# Mutating a minibinder against a phage capsid protein

The target is a capsid protein from an uncultured Caudovirales phage.

Target sequence: MSCLPNTPTASNITTAAAANGWVAYDDISTSALLQYYGFKAQVLTFAGVAATTNQHLVLRQLEIEETASSSANIKKPKLLVYLYTDAAPTAPATNAVYNASTTNLLCGPIVVDTADYVRVSNTVWTATENVNRYIRTGTTATATNIYVVAVVNEAVTFAASAGIRVKLTLENHTAL

Starting binder sequence: GLRFEEIENDKNPDQRIFRLDDPRRNTRTDIFVNRGPNGDKYEALIEIERRRRDGDIEYRELLYAVIEADTITIERIR

In silico complex, binder last:
């Protein structure tokens, strides 16, 4: 629907993604999580997604992919997702409620519900959240990165061979 | 006249969305209002899409505004 005009008088918006588009959590197999627990004491890094420090961006979408070894092992977890600039926040502690830092917070929580997941295959499900939020990155040397923390918004136990990946769709807006 | 209508946004609890369609000018204006990063101001992304009379998208324009209690500061982000 809404996209950059293709007229001669309009400039293109460059949509920037992470280097590979998706950033995966380390192996989350057999994790038994309670509501507000993070994955694996880990912060995801979307490296170099801002063209420069102090970058004007529009975050268009957040996407979640879940993979599992079988259809019975797909959980479609409810998530709360937080995005940060400048520096990675302190990683969630193992087996503990995550209290999200407001320092360097760009947006959050973005809510992902079980109903948002759409089947790609029996063992691969994705959720897409339309965010459409202006983001201004910080000024530190790592402010070309965006850091992501996700926590579960329900009790959930993952089986063997479980995976969660995150993708951000961003537009850089300093070229005009 | 025309006025903005709020669009539901249950998925992003810190954002409100307002839409104005103007069929006379073939424009849609969306305003995405968020709490600022330090929590003491509101910020808005204003997206204006205009179509030509033949229906093709002519362009879109993005504006950014900061809303304080008694002032509004507008910055073009493009």
């Amino acid at each position: 629907m809404s996209c950059l005009p293709n007229t001669p008088t309009a400039s293109n918006i460059t949509t920037a993604a992470a280097a590979n588009g998706w950033v995966a959590y380390d192996d989350i197999s057999t994790s038994a999580l309670l509501q507000y627990y993070g994955f694996k004491a880990q912060v995801l890094t979307f490296a170099g997604v801002a063209a420069t420090t102090n970058q004007h961006l529009v975050l268009r979408q957040l996407e979640i992919e879940e993979t599992a070894s079988s259809s019975a092992n797909i959980k479609k977890p409810k998530l709360l997702v937080y995005l940060y600039t400048d520096a990675a926040p302190t990683a969630p502690a193992t087996n503990a409620v995550y209290n999200a830092s407001t320092t360097n917070l760009l947006c959050g929580p973005i809510v992902v519900d079980t109903a948002d997941y759409v089947r790609v295959s029996n063992t691969v499900w994705t959720a897409t959240e339309n965010v459409n939020r202006y983001i201004r990155t910080g000024t530190t040397a790592t402010a070309t990165n965006i850091y992501v923390v996700a926590v579960v918004n329900e009790a959930v136990t993952f089986a063997a061979s479980a995976g969660i990946r995150v993708k951000l769709t961003l537009e850089n807006h300093t070229a005009l | 006249g025309l006025r903005f209508e709020e669009i539901e946004n249950d998925k992003n609890p810190d954002q409100r969305i307002f839409r104005l369609d103007d069929p006379r000018r073939n424009t849609r204006t969306d305003i995405f209002v968020n709490r600022g990063p330090n929590g003491d101001k509101y910020e808005a992304l204003i997206e204006i899409e205009r179509r030509r009379r033949d229906g093709d998208i002519e362009y879109r324009e993005l504006l950014y505004a900061v809303i304080e209690a008694d002032t509004i500061t507008i910055e073009r982000i493009r």

All structures and outcomes here are computed predictions, not experimental measurements.

## Step 1: N34S/I57L

Predicted affinity for the N34S/I57L variant stays about the same. Binder Asn34, in strand 2, rests against target Arg133, which the shorter serine only grazes. Loop position 57 has no steady target contact with either side chain. The starting design remains the incumbent, the best design so far.

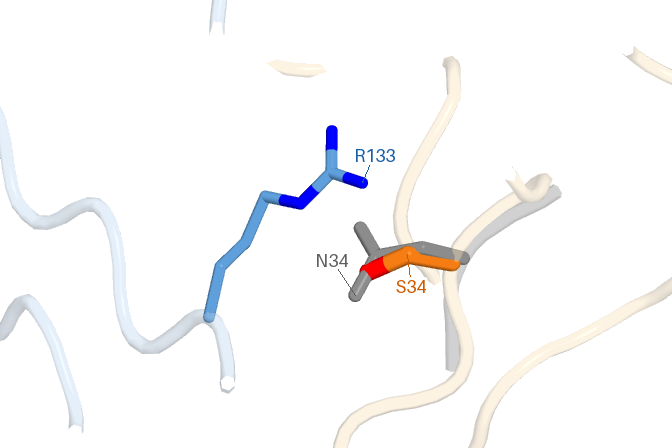
N34S beside target Arg133, with the old side chain gray, the new one orange and target residues blue. In every panel, a dashed line is a polar contact in that particular model; the discussion ignores those that don't recur across predictions.

## Step 2: N34L/L45F

For N34L/L45F, predicted binding is weaker than the incumbent's. Originally, binder Asn34 meets target Arg133, and binder Leu45, in strand 3, meets target Val58. The variant cannot be placed reliably, so its contacts are unknown. Phenylalanine may crowd the site, or leucine may suit its charged neighbor poorly. The incumbent stays.

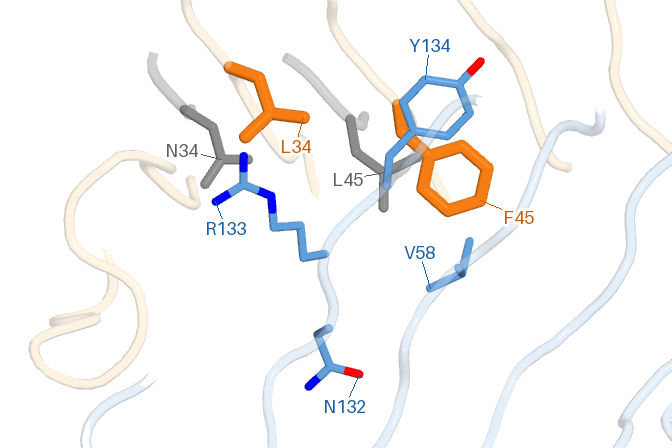
N34L/L45F with target Val58, Asn132, Arg133 and Tyr134.

## Step 3: E43M/L63R

The E43M/L63R mutant looks like an improvement in predicted binding. In binder strand 3, Glu43 hardly reaches target Tyr134, whereas methionine lies against it, plausibly because a flexible, nonpolar chain suits an aromatic ring. Binder position 63 goes from no steady contact to brushing target Leu176. The binder also shifts, bringing its Tyr64 against target His56. Both mutations are carried forward.

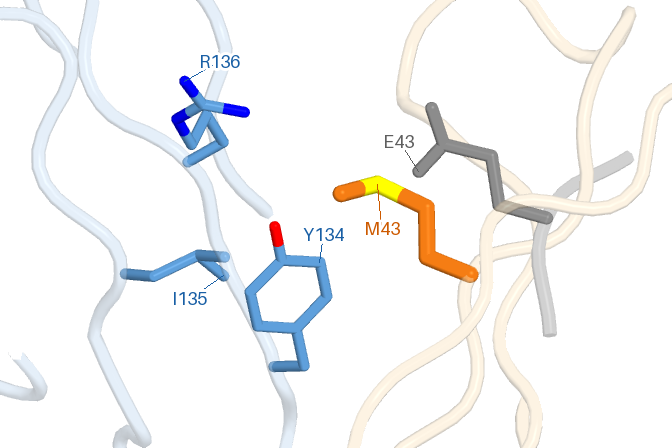
E43M with target Tyr134, Ile135 and Arg136.

## Step 4: A44R/E58R

The prediction for A44R/E58R is that binding is sharply down. In the incumbent, binder Ala44 just grazes target Tyr134, and binder Glu58 has no steady partner. No reliable pose emerges for the variant, so contacts cannot explain the loss, although added bulk and positive charge are possible causes. Both mutations are dropped.

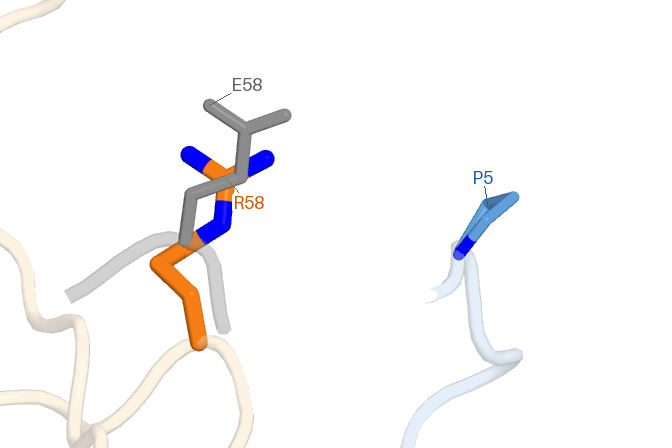
E58R near target Pro5.

## Step 5: L20E/Y64R

There is reason to expect that L20E/Y64R makes binding weaker. Binder Tyr64, in strand 4, touches target His56, Tyr134 and Leu176. Arginine keeps only Tyr134 and brings a positive charge near target Arg136, where repulsion is likely. Binder position 20 stays off the interface, but the shifted pose puts binder Asp10 near the similarly charged target Asp113. The incumbent holds.

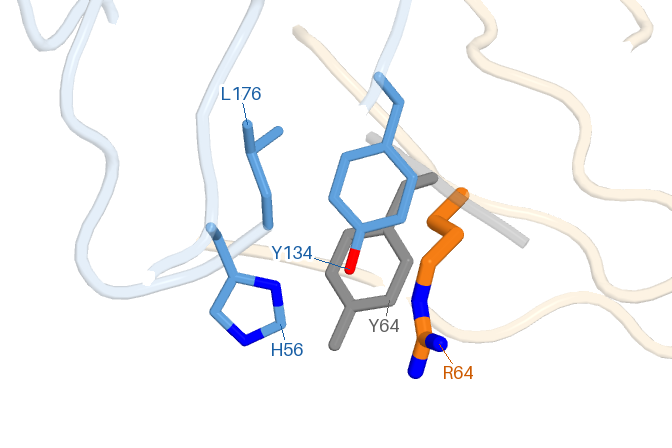
Y64R with target His56, Tyr134 and Leu176.

## Step 6: M43E/Y59E

Predicted affinity for the M43E/Y59E variant is essentially unchanged. Back as glutamate, binder position 43 only skims target Arg133 and Tyr134. Binder position 59 trades tyrosine's contact with target Pro8 for a hydrogen bond to target Thr9, and the binder's tail gains backbone hydrogen bonds to target Thr174 and Leu176. These gains may offset the lost methionine contact. Neither mutation is kept.

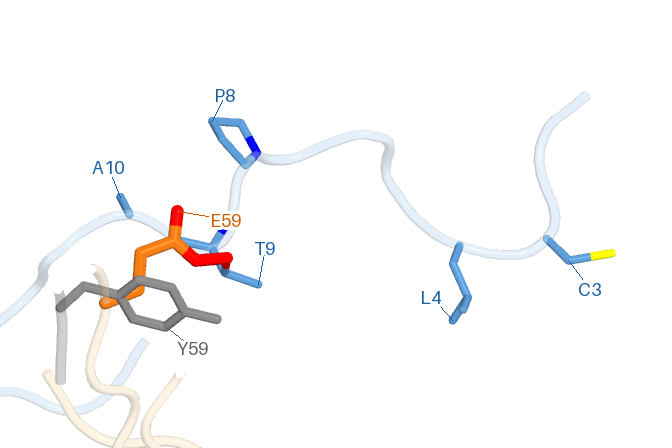
Y59E with target Pro8, Thr9 and their neighbors.

## Step 7: R25E/R50E

For R25E/R50E, predicted binding is level with the incumbent's. Neither binder position holds a steady target contact before or after charge reversal. The pose nevertheless moves: binder Tyr64 loses its partners, while binder Val66 meets target Tyr134 and binder Glu68 forms a salt bridge with target Arg136. The exchange appears even, and the incumbent stays.

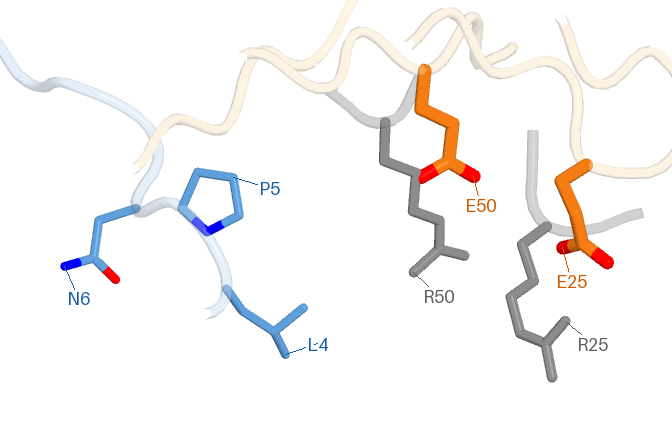
R25E/R50E with target Leu4, Pro5 and Asn6.

## Step 8: M43L/R76Y

The M43L/R76Y mutant looks like a tie in predicted binding. Leucine at binder position 43 covers target Tyr134 as methionine does, suggesting that either nonpolar side chain serves. Binder position 76, in strand 5, has no steady partner as arginine or tyrosine. The incumbent is retained.

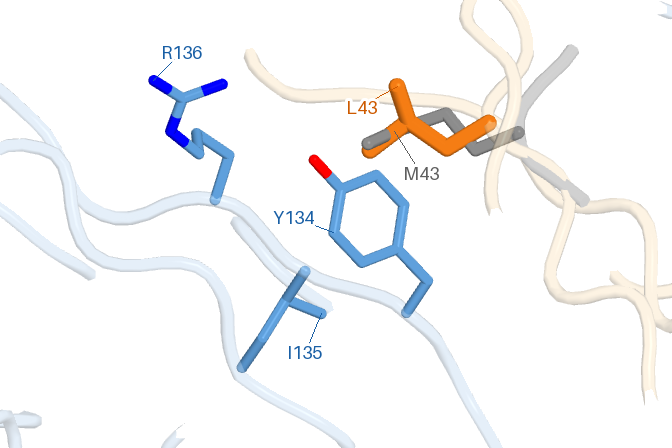
M43L with target Tyr134, Ile135 and Arg136.

## Step 9: L45V/Y64S

The prediction for L45V/Y64S is that binding is down. Valine at binder position 45 preserves the contact with target Val58 and adds target Tyr134. Serine at binder position 64 keeps Tyr134 but loses target His56 and Leu176. Removing the broad tyrosine ring is the likelier cause, though the mutations are not tested separately. Both are discarded.

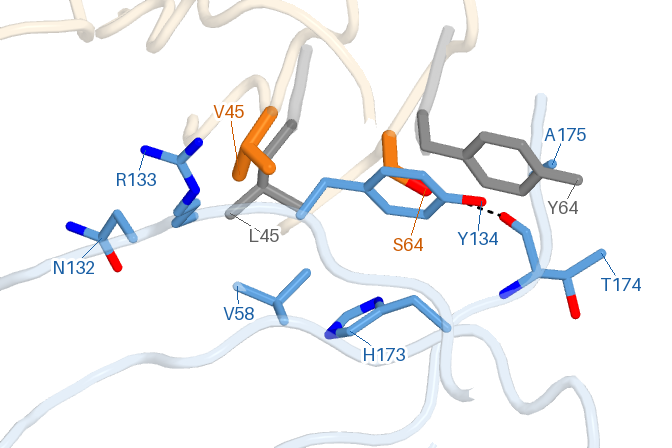
L45V/Y64S with target Val58, Tyr134 and surrounding residues.

## Step 10: P37Q/E68D

There is reason to expect that P37Q/E68D makes binding much stronger. Pro37, in a binder loop, leans on target Leu105. Glutamine instead meets target Leu106 and hydrogen bonds to the backbone of target Arg136, which proline's side chain cannot do. Binder position 68 has no steady contact either way, so glutamine is the more plausible contributor. The shifted pose loses the salt bridge from binder Asp14 to target Arg133. This variant becomes the incumbent.

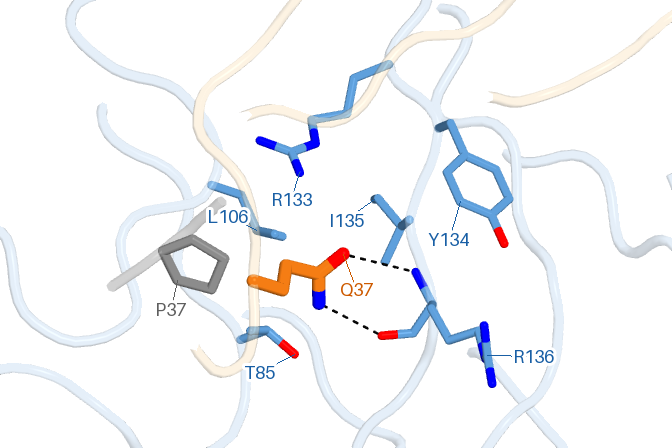
P37Q with target Leu106, Arg136 and nearby residues, the old binder overlaid on the new pose.

## Step 11: N34D/I77L

Predicted affinity for the N34D/I77L variant goes up. Binder Asp34 lies against target Arg133 as asparagine does, with a complementary charge but no salt bridge. Binder Ile77 has no steady contact in the incumbent, whereas leucine settles against target His56, Tyr134 and His173. Flanking binder residues Arg76 and Arg78 gain hydrogen bonds to target Leu176 and His173, respectively. Leucine's shape may help seat this strand. Both mutations are carried forward.

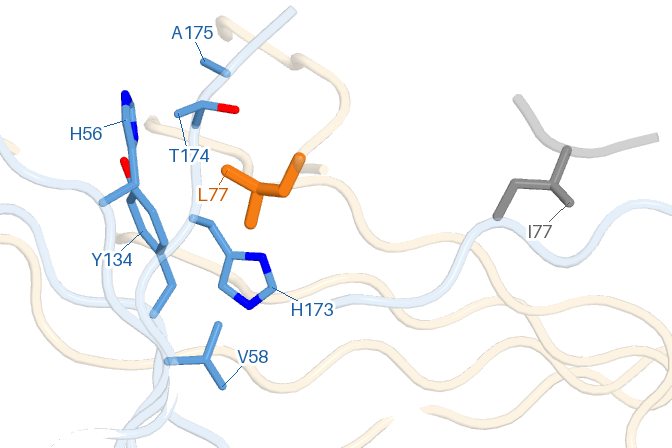
I77L with target His56, Tyr134 and His173, the old binder overlaid on the new pose.

## Step 12: R76N/L77F

For R76N/L77F, predicted binding is weaker than the incumbent's. Binder position 76 loses its hold on target Leu176, and position 77 leaves target His56, Tyr134 and His173. Binder Arg78 also loses its hydrogen bonds to target His173 and Thr174. Phenylalanine may be too large for the site, loosening the whole tail. The incumbent stays.

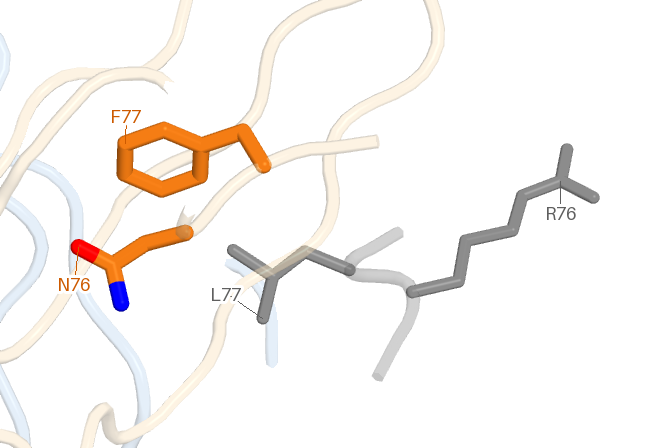
R76N/L77F, with the old binder overlaid on the new pose and no target residue close enough to draw.

## Step 13: Q37E/V66D

The Q37E/V66D mutant looks like a large step backward in predicted binding. Binder Glu37 touches target Leu105 and Leu106 and forms a salt bridge with target Arg133, but lacks glutamine's bond to the target Arg136 backbone. A charged carboxylate cannot donate a hydrogen bond as an amide can. Binder position 66 still only grazes target Tyr134, although aspartate is a poor strand former and may contribute. Neither mutation is kept.

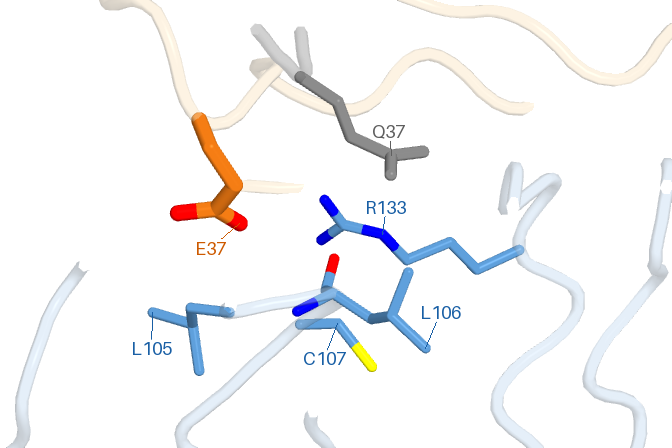
Q37E with target Leu105, Leu106 and Arg133, the old binder overlaid on the new pose.

## Step 14: F32T/L62Y

The prediction for F32T/L62Y is that binding is down. Binder Phe32, in strand 2, covers target Asn132, which threonine scarcely reaches, and binder Gln15 loses its bond to that residue's backbone. At binder position 62, tyrosine replaces leucine's glancing contacts with a firmer one to target His173, apparently too little to compensate. The incumbent holds.

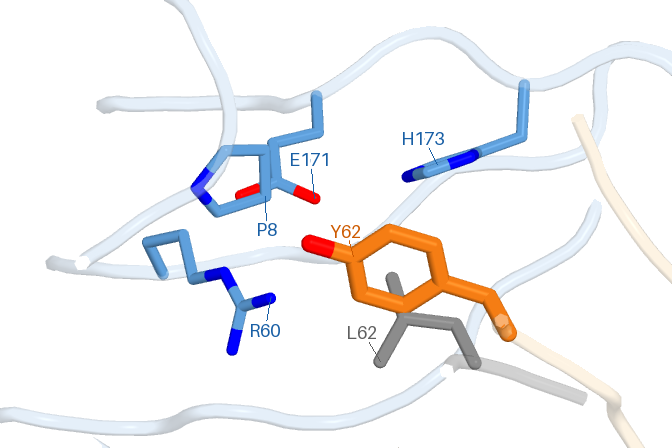
L62Y with target Pro8, Arg60, Glu171 and His173.

## Step 15: R35Q/Y64L

There is reason to expect that R35Q/Y64L makes binding much weaker. Glutamine at binder position 35 keeps the backbone hydrogen bond to target Arg133 but loses arginine's contact with target Leu105. Binder Leu64 retains target Tyr134 but not His56. Both smaller side chains probably cover too little surface, and a new salt bridge from binder Asp34 to target Arg133 does not rescue the variant. Both mutations are dropped.

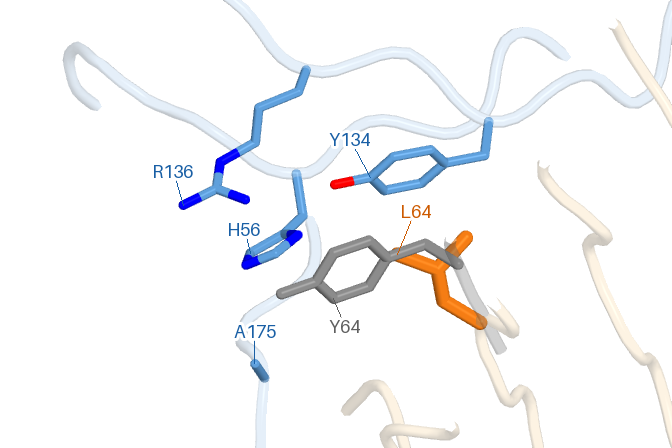
Y64L with target His56, Tyr134, Arg136 and Ala175.

## The final design

The best design is the step 11 variant, N34D/P37Q/E43M/L63R/E68D/I77L. It has a confidently modelled interface and is predicted to bind far better than the start.

Final binder sequence: GLRFEEIENDKNPDQRIFRLDDPRRNTRTDIFVDRGQNGDKYMALIEIERRRRDGDIEYRELRYAVIDADTITIERLR

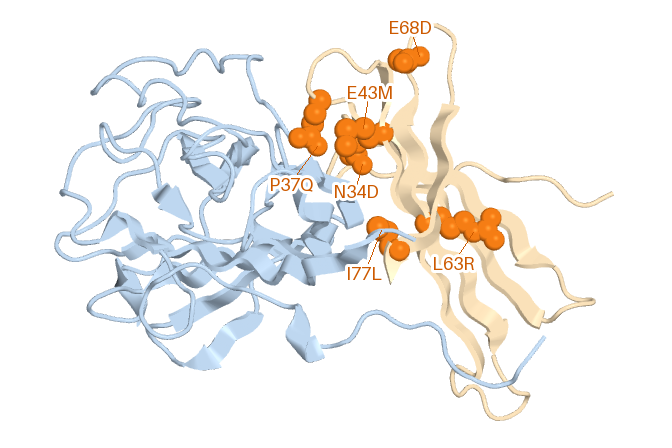
The final complex, with the target pale blue, the binder pale orange and mutated side chains as orange spheres.

## What this target wants

The predictions favor covering target Tyr134 and its neighbors with nonpolar or aromatic side chains: methionine or leucine at binder position 43, leucine at 45 and 77, and tyrosine at 64. They also favor a neutral hydrogen bond donor at binder position 37, phenylalanine at 32, a small polar or acidic residue at 34, and arginine at 35. Because mutations come in pairs, these individual preferences are inferences.

Around this center, binder Lys11 pairs with target Asp113 and Asp116, binder Glu47 pairs with target Arg60, and binder Gln15 bonds to the backbone of target Val131 and Asn132. The binder's Arg76 and Arg78 fasten its tail to the target's C-terminus through backbone hydrogen bonds.

The predictions disfavor variants that replace binder Tyr64, put phenylalanine at 45 or 77, place arginines at 44 and 58 together, or combine acids at 37 and 66. A new salt bridge to target Arg133 appears to be a poor trade for close packing and hydrogen bonds to the target's backbone.